The target is a bacterial flavodoxin, with this sequence: MKTAIVYYSLNGNTEQTANKIAEKIGADLIPVRPVKAYPDTGFAKLFWGGKSVVMGEKPKLQSYTFDADKYDLIIFGSPVWANTIAPPLRTFIVENLSALKGKKFAGITCFTAGGGDKALAKLKGYLGIDSLVAELFLADPKDKPDPANEQKISEFCEKIK

Our starting minibinder is: MTREEFKKLSKRQKVSYLFWLDQNGYYGTNTVKDFLNELFSPDELDEIFDEKNDDFTDEDEAFYDELKAQ

Folding the sequences together gives this model.
């Protein structure tokens, strides 16, 4: 099954996870980056990240290549921001919505304090679908390594096969 | 946070506390947006979110550290 991992990462937790999964299953990596980067430390992180979520922003993205016809499965990878996916992925979905029709989807969330289930519910809503073929929930996998994360990643990859 | 503590916050700190409440699930995002619009006029929000005014202070960082400790 030809697979792309489309992901946004602020502080590397989602990026590390996406890279591990891409290596295991042979997926293409498609990083999504806003033209204006969000701060990743301090008060500024809360202030500008919070604004983006609360004001419903769809930030402009840096150039990327996404040929939807190459893929049968799209995996979305996101940190959890206020129980939803990060705003750059909302922009990606809006820009590609017609091309995403009829694909299979899976979801990866990385979070500090939970909310991954709610974030993936929002993702399904944006995509207009009822289900994901697999879901992965990791708590700060780069910043707070946990041996149990490897089992969760392996189980996620088995569901995709 | 008490009402008296909230009243003493700067505009940027008040806004960020509301965003912290959203991030931690105390209120839904639409509810937090409504609180924001009740507290500040559109012109005030334009000023608060003006990117040229990004000179966050040591008091702002201390406030953020206090929120993280909750």
């Amino acid at each position: 099954m030809k697979t792309a991992i489309v992901y946004y990462s602020l502080n590397g937790n989602t990026e590390q996870t996406a890279n591990k999964i891409a290596e295991k299953i042979g997926a293409d990596l498609i990083p999504v980056r806003p033209v204006k980067a969000y701060p990743d430390t301090g008060f500024a992180k809360l202030f500008w990240g919070g604004k983006s979520v609360v004001m419903g922003e769809k930030p402009k993205l840096q150039s990327y290549t996404f040929d939807a016809d190459k893929y049968d499965l799209i995996i979305f990878g996101s940190p959890v921001w206020a129980n939803t996916i990060a705003p750059p992925l909302r922009t990606f979905i809006v820009e590609n919505l017609s091309a995403l029709k009829g694909k299979k989807f899976a979801g990866i969330t990385c979070f500090t304090a939970g909310g991954g289930d709610k974030a993936l519910a929002k993702l399904k809503g944006y995509l207009g679908i009822d289900s994901l073929v697999a879901e992965l929930f990791l708590a700060d996998p780069k910043d707070k390594p946990d041996p149990a994360n490897e089992q969760k990643i392996s189980e996620f990859c088995e569901k995709i096969k | 946070m008490t009402r008296e503590e909230f009243k003493k916050l700067s505009k940027r700190q008040k806004v960020s506390y509301l965003f912290w409440l959203d991030q931690n699930g105390y209120y839904g995002t639409n509810t937090v947006k409504d609180f924001l619009n009740e507290l500040f006029s559109p012109d005030e929000l334009d000023e608060i979110f003006d990117e040229k005014n990004d000179d966050f202070t040591d008091e702002d960082e201390a406030f953020y550290d206090e929120l993280k400790a909750q």

None of these binders has been made or tested, so every structure and outcome is a computed prediction.

Let's talk about F49L with E51Y. The pair is predicted to hurt binding. The binder's Leu49 still touches target Phe47 and Lys51, adding Met55 and a hydrogen bond from its backbone to Lys51. Tyr51, in a binder loop, reaches target Lys51 and Glu57 but gives up the salt bridge to Lys36. That charge pair may outweigh the additions, though either mutation could be responsible. The starting design remains our baseline.

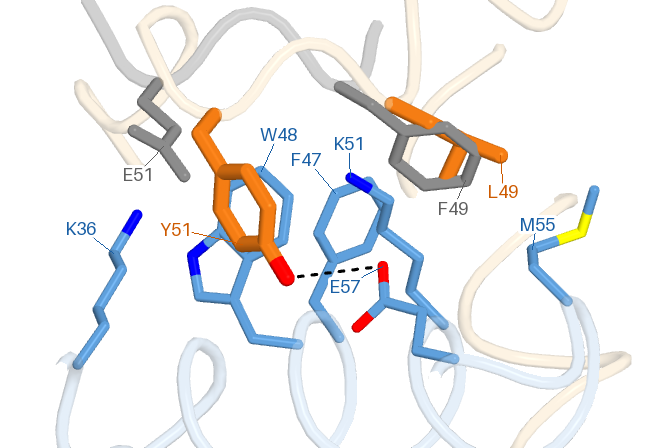
F49L and E51Y near target Lys36, Phe47, Trp48 and Lys51, with old side chains gray, new ones orange and target residues blue. Here and below, any dashes link polar atoms that lie close in one sampled model; the text goes by what most predictions agree on, which may be fewer bonds.

In the modelled complex, the V15D variant sharply reduces affinity. Val15, on the binder's second helix, only grazes target Phe47, yet with aspartate there the binder cannot be placed reliably. A likely reason is the cost of pulling a charge out of water to sit beside an aromatic ring.

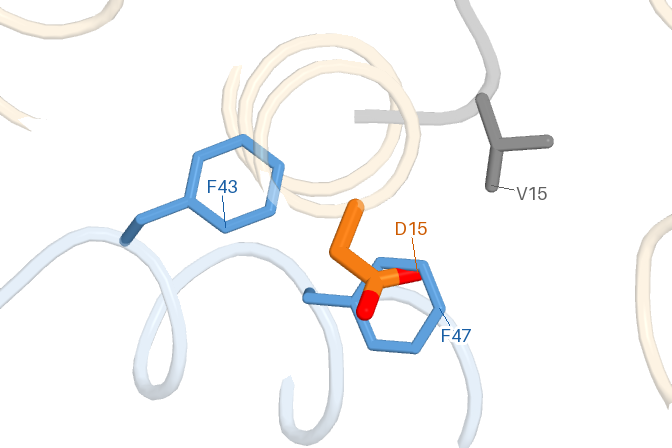
V15D overlaid on the baseline pose, near target Phe43 and Phe47.

Here is the binder carrying E51Y and E61Y, which falls far below the baseline in predicted binding. Its Tyr51 keeps target Trp48 but loses Lys36. Its Tyr61, on the fifth helix, rests against target Phe43 without the glutamate's hydrogen bond to that backbone. Binder Arg12, Ser16 and Asp22 also lose contacts, suggesting a wider disturbance.

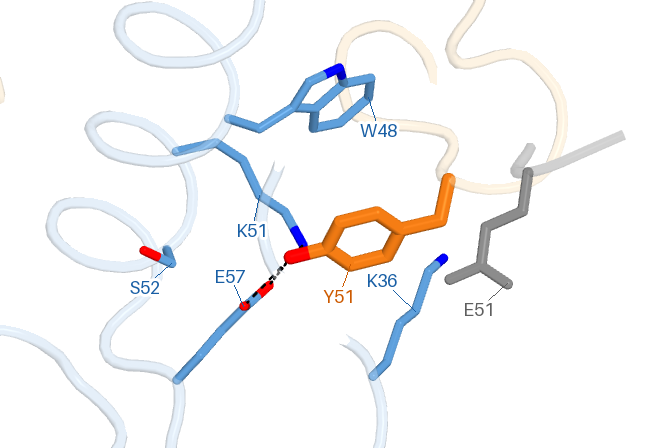
E51Y beside target Lys36, Trp48 and Lys51.

Let's turn to S16V with E61H. Predicted binding hardly changes. The binder's Val16 adds target Phe47 to the serine's contacts with Phe43 and Leu46, while its His61 loses the hydrogen bond and only brushes Phe43. A gain may be offsetting a loss, and we keep the baseline.

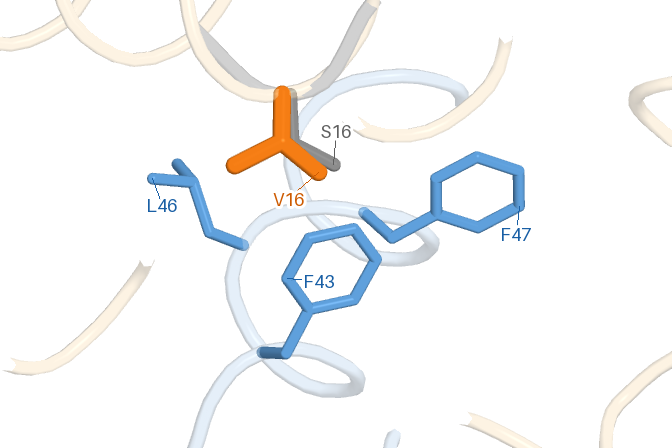
S16V beside target Phe43, Leu46 and Phe47.

For the computed complex, the F19T variant is strongly affinity-reducing. Phe19 extends from the binder's second helix across target Phe47, Gly50, Lys51 and Val54. Glycine leaves room on a helix surface for a ring to lie close. Threonine is probably too small and polar to fill that space, and no dependable bound arrangement emerges.

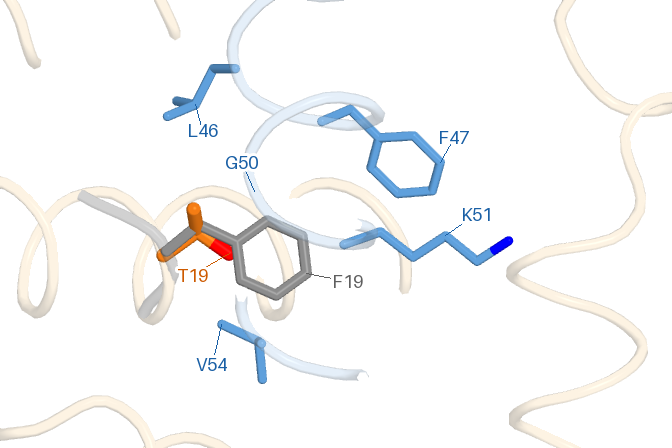
F19T among target Phe47, Gly50, Lys51 and Val54.

Now we have the binder carrying F49Y and E61D, which underperforms the baseline in predicted binding. Its Tyr49 gains target Val54 and Met55, while its shorter Asp61 keeps the hydrogen bond to target Phe43 but loses the packing. Binder Phe19 also trades target Phe47, Lys51 and Val54 for Leu46 and Gly49, a shift that may cost more than the tyrosine gains.

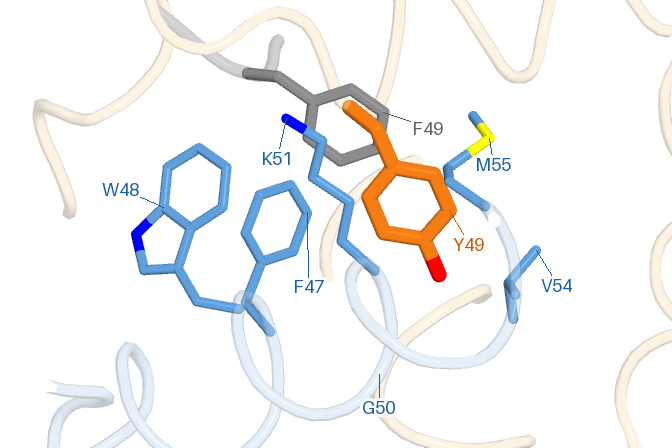
F49Y near target Phe47, Lys51, Val54 and Met55.

Let's consider S16P with I48V. Together they are expected to weaken binding. The binder's Pro16 gains target Phe47, and its Val48, on the fourth helix, still touches that ring, but binder Arg12 lets go of target Phe43 and Phe47. Proline lacks the backbone hydrogen that a helix relies on, so it may distort the turn holding Arg12.

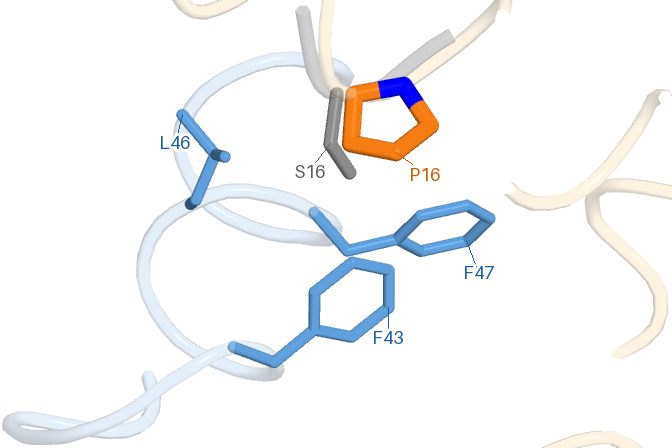
S16P beside target Phe43, Leu46 and Phe47.

In the modelled complex, the D34N variant enhances affinity. Neither aspartate nor asparagine at this site on the binder's third helix makes lasting contact with the target. A negative charge is removed, but the contacts don't explain the gain. D34N joins the baseline.

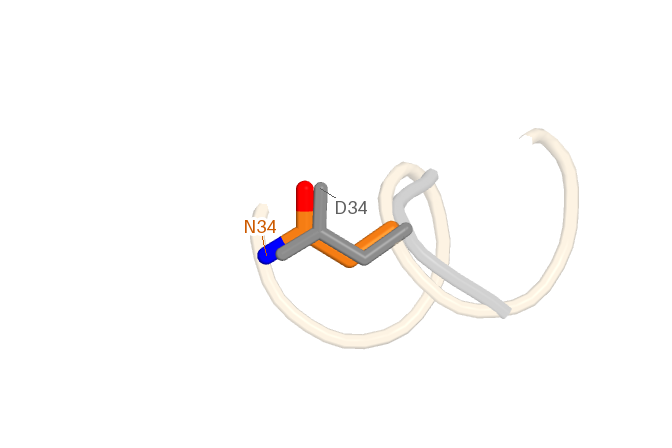
D34N, with no target residue close enough to draw.

Here the binder carries F19N and I48F, and its predicted binding is far below the new baseline. The model gives no trustworthy placement. At binder position 19, a small amide replaces the ring that covered target Phe47 and Val54, echoing F19T. Enlarging binder Ile48 could also crowd target Phe47, though we cannot separate the effects.

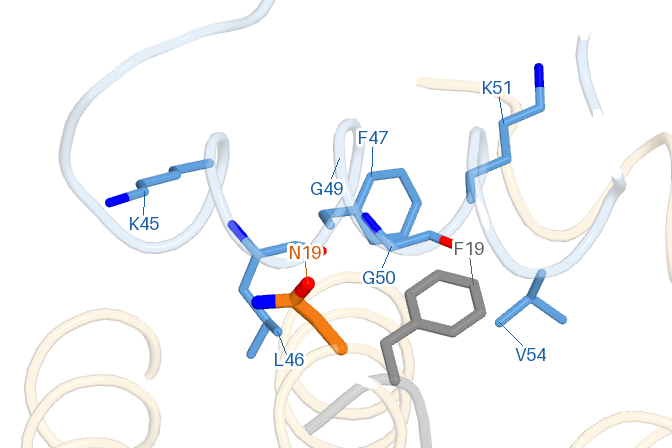
F19N overlaid on the baseline pose, near target Phe47, Gly50, Lys51 and Val54.

Let's talk about T29W with D60V. They badly hurt predicted binding and leave the binder's position uncertain. In the baseline, binder Thr29 sits against target Val53 and Val54, and binder Asp60 against target Phe43. Tryptophan may be too bulky for its site, or valine may suit the fifth helix poorly.

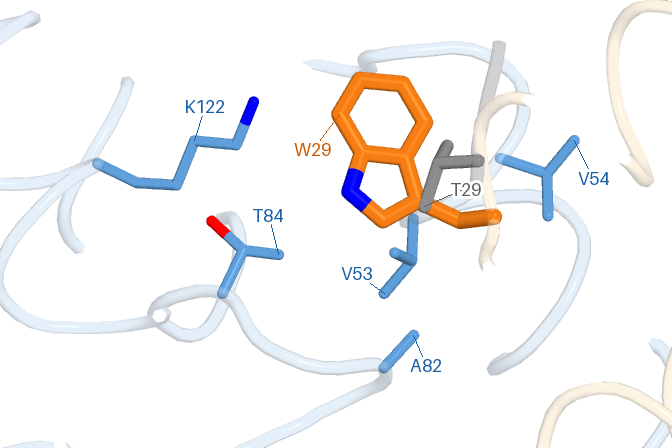
T29W near target Val53, Val54 and Ala82.

For the computed complex, the variant with F19E and D60L brings a large drop in affinity. No reliable docking is found. Leucine at binder position 60 might seem a natural neighbour for target Phe43, but the other mutation swaps a ring for a charge facing target Phe47 and Val54. Given F19T, that is the likelier cause.

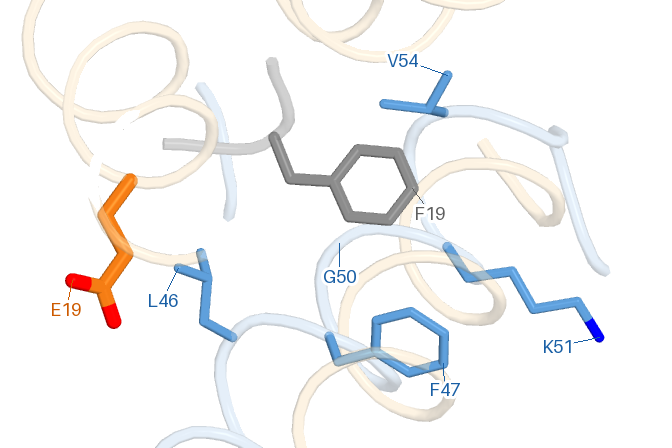
F19E overlaid on the baseline pose, near target Phe47, Gly50 and Val54.

Next is the binder carrying K33V and E61N, which is predicted to bind far more weakly than the baseline. Binder Lys33 lay against target Val54, which the shorter valine scarcely reaches; lysine's long carbon chain can serve as a packing surface. Binder Asn61 retains the hydrogen bond to target Phe43 but not the packing. Binder Thr29 and Glu51 also stop packing against target Val53 and Lys36, respectively, so modest losses may be adding up.

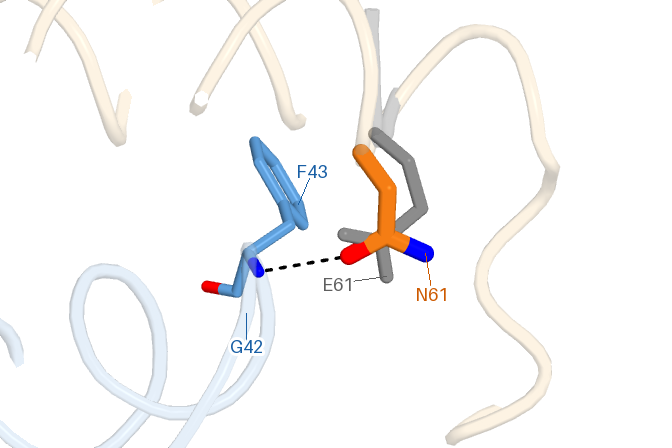
E61N beside target Gly42 and Phe43.

Let's take Q13F with E61W. They are predicted to damage binding severely, and no convincing complex forms. The binder's Gln13 and Glu61 both touched target Phe43, with the glutamate also bonding to its backbone. Putting large rings at both sites may overcrowd an already well-surrounded residue.

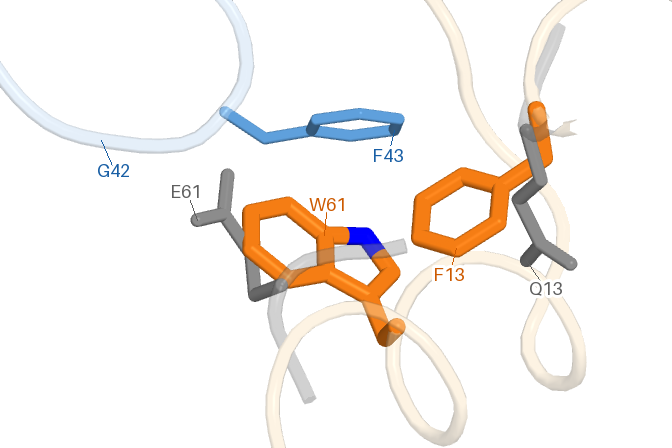
E61W and Q13F around target Gly42 and Phe43.

In the modelled complex, the variant with Q23E and Y64H raises affinity. Binder Gln23 only skimmed the target, whereas Glu23 hydrogen-bonds to the backbone of Ala82 in a target loop. On the binder's fifth helix, His64 preserves the tyrosine's contacts with target Gly42, Phe43 and Leu46 and adds a hydrogen bond to the Gly42 backbone. Either new bond could explain the gain, and both mutations enter the baseline.

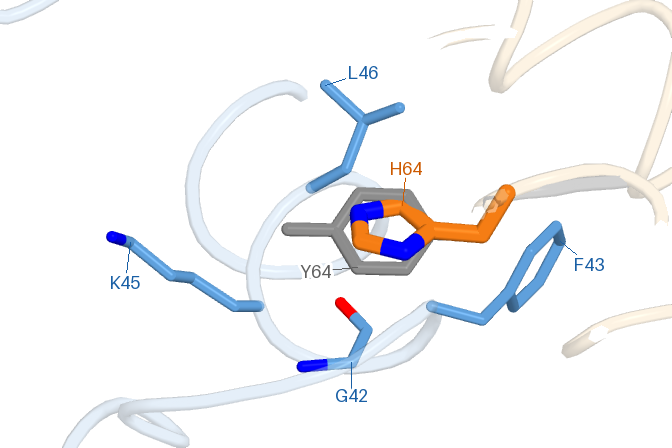
Y64H beside target Gly42, Phe43 and Leu46.

Here is the binder carrying L36M and F56L, which roughly matches the baseline in predicted binding. Its Met36, like the leucine, just brushes target Val54 and Met55. Leu56, in the binder's loop, holds target Phe43 and Ala44 but loses Phe47 and Trp48. A smaller hydrophobic side chain seems tolerable there, but neither mutation is carried forward.

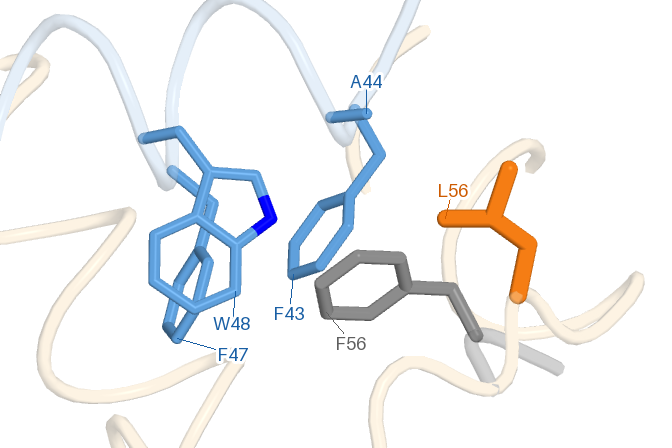
F56L near target Phe43, Ala44, Phe47 and Trp48.

Let's talk about S16G with D43E. The pair helps predicted binding. Binder Gly16 touches target Phe43 and Leu46 more lightly than serine did, and binder Glu43 makes no persistent contact. The binder's Glu61 now meets target Gly42, although its His64 loses the bond to that residue. Glycine may let the helices settle differently, or glutamate may stabilize the fourth helix; the contacts don't decide it. Both mutations join the baseline.

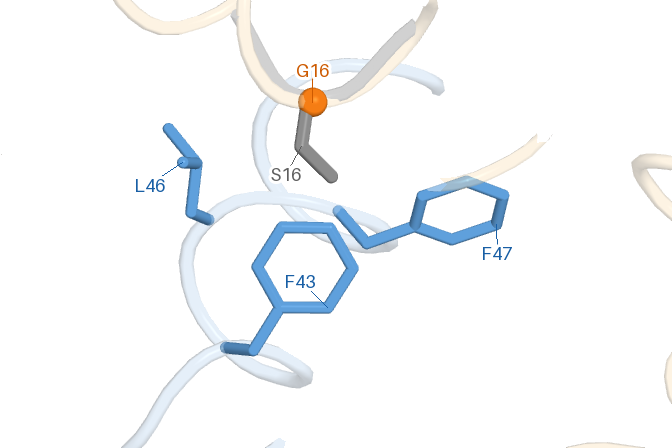
S16G beside target Phe43, Leu46 and Phe47.

For the computed complex, the variant with I48K and F56H greatly lowers affinity. The binder has no well-defined placement. Its Ile48 and Phe56 both covered target Phe47, with Phe56 also reaching Phe43, Ala44 and Trp48. A charged lysine and a more polar ring probably suit this oily patch poorly, consistent with leucine being tolerated at binder position 56.

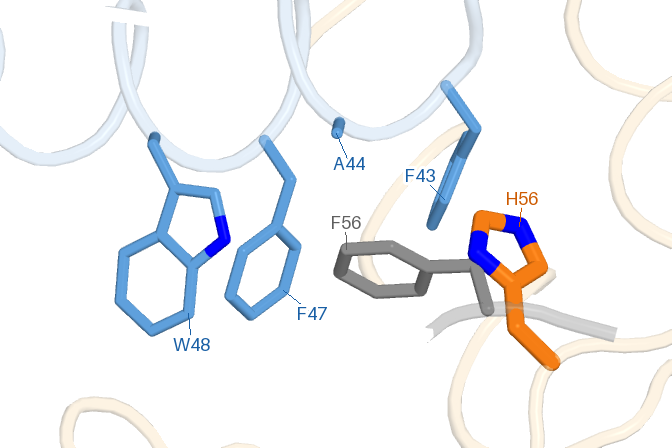
F56H overlaid on the baseline pose, near target Phe43, Ala44, Phe47 and Trp48.

Now the binder carries G16I and H64F, and it trails the baseline by a wide margin in predicted binding. Its Ile16 makes fuller contact with target Phe43, Leu46 and Phe47. Its Phe64 keeps the histidine's packing but cannot make the hydrogen bond that the baseline forms to the target's Phe43 backbone, and binder Glu61 loses target Gly42. Added bulk, the missing bond or both may be responsible.

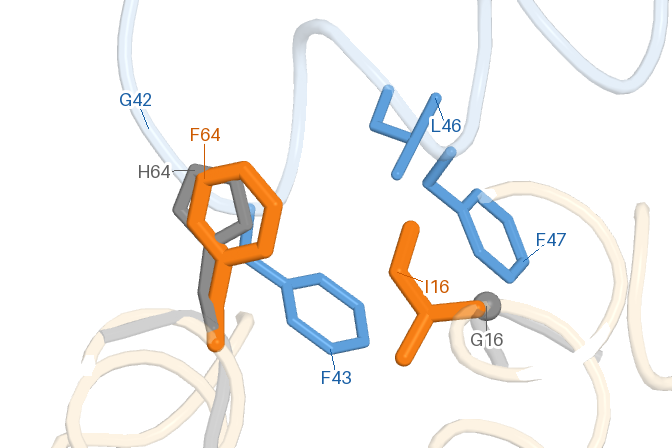
H64F and G16I near target Gly42, Phe43, Leu46 and Phe47.

The best design therefore carries S16G, Q23E, D34N, D43E and Y64H, and is predicted to bind far better than the start, in a confidently modelled complex. Its sequence is: MTREEFKKLSKRQKVGYLFWLDENGYYGTNTVKNFLNELFSPEELDEIFDEKNDDFTDEDEAFHDELKAQ

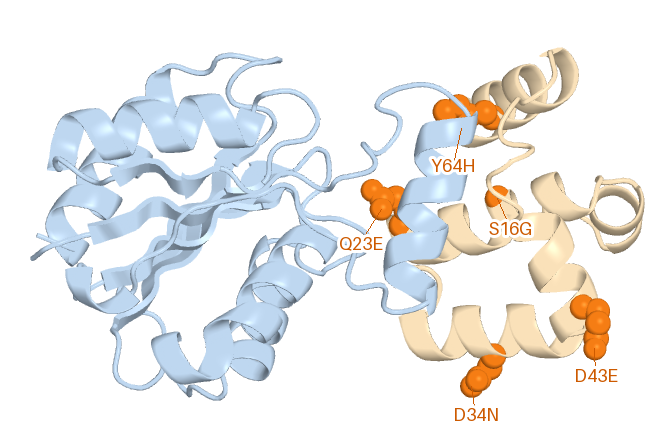
The final complex, with the target pale blue, the binder pale orange and side chains that differ from the start as orange spheres.

So what does this flavodoxin want? The predictions favor hydrophobic cover over the target's helical stretch from Phe43 to Val54, especially around Phe47. The clearest evidence is for keeping the binder's Phe19 ring and a nonpolar Val15, since each was mutated alone. Paired mutations suggest keeping binder Ile48 and Phe49, a hydrophobic residue at 56, and Thr29 and Lys33 against target Val54.

Around that patch, the predictions favor polar partners: binder Glu51 for target Lys36, binder Glu23 for the target's Ala82 backbone, and binder Glu61 and His64 for the target's Phe43 backbone. Glycine at binder position 16 is favored together with Glu43, and Asn34 helps without steady contact. They disfavor charged or small polar replacements in the hydrophobic patch and, with less certainty, proline at binder position 16 and large rings at 13, 29 or 61. Extra contacts alone are no assurance of better predicted binding.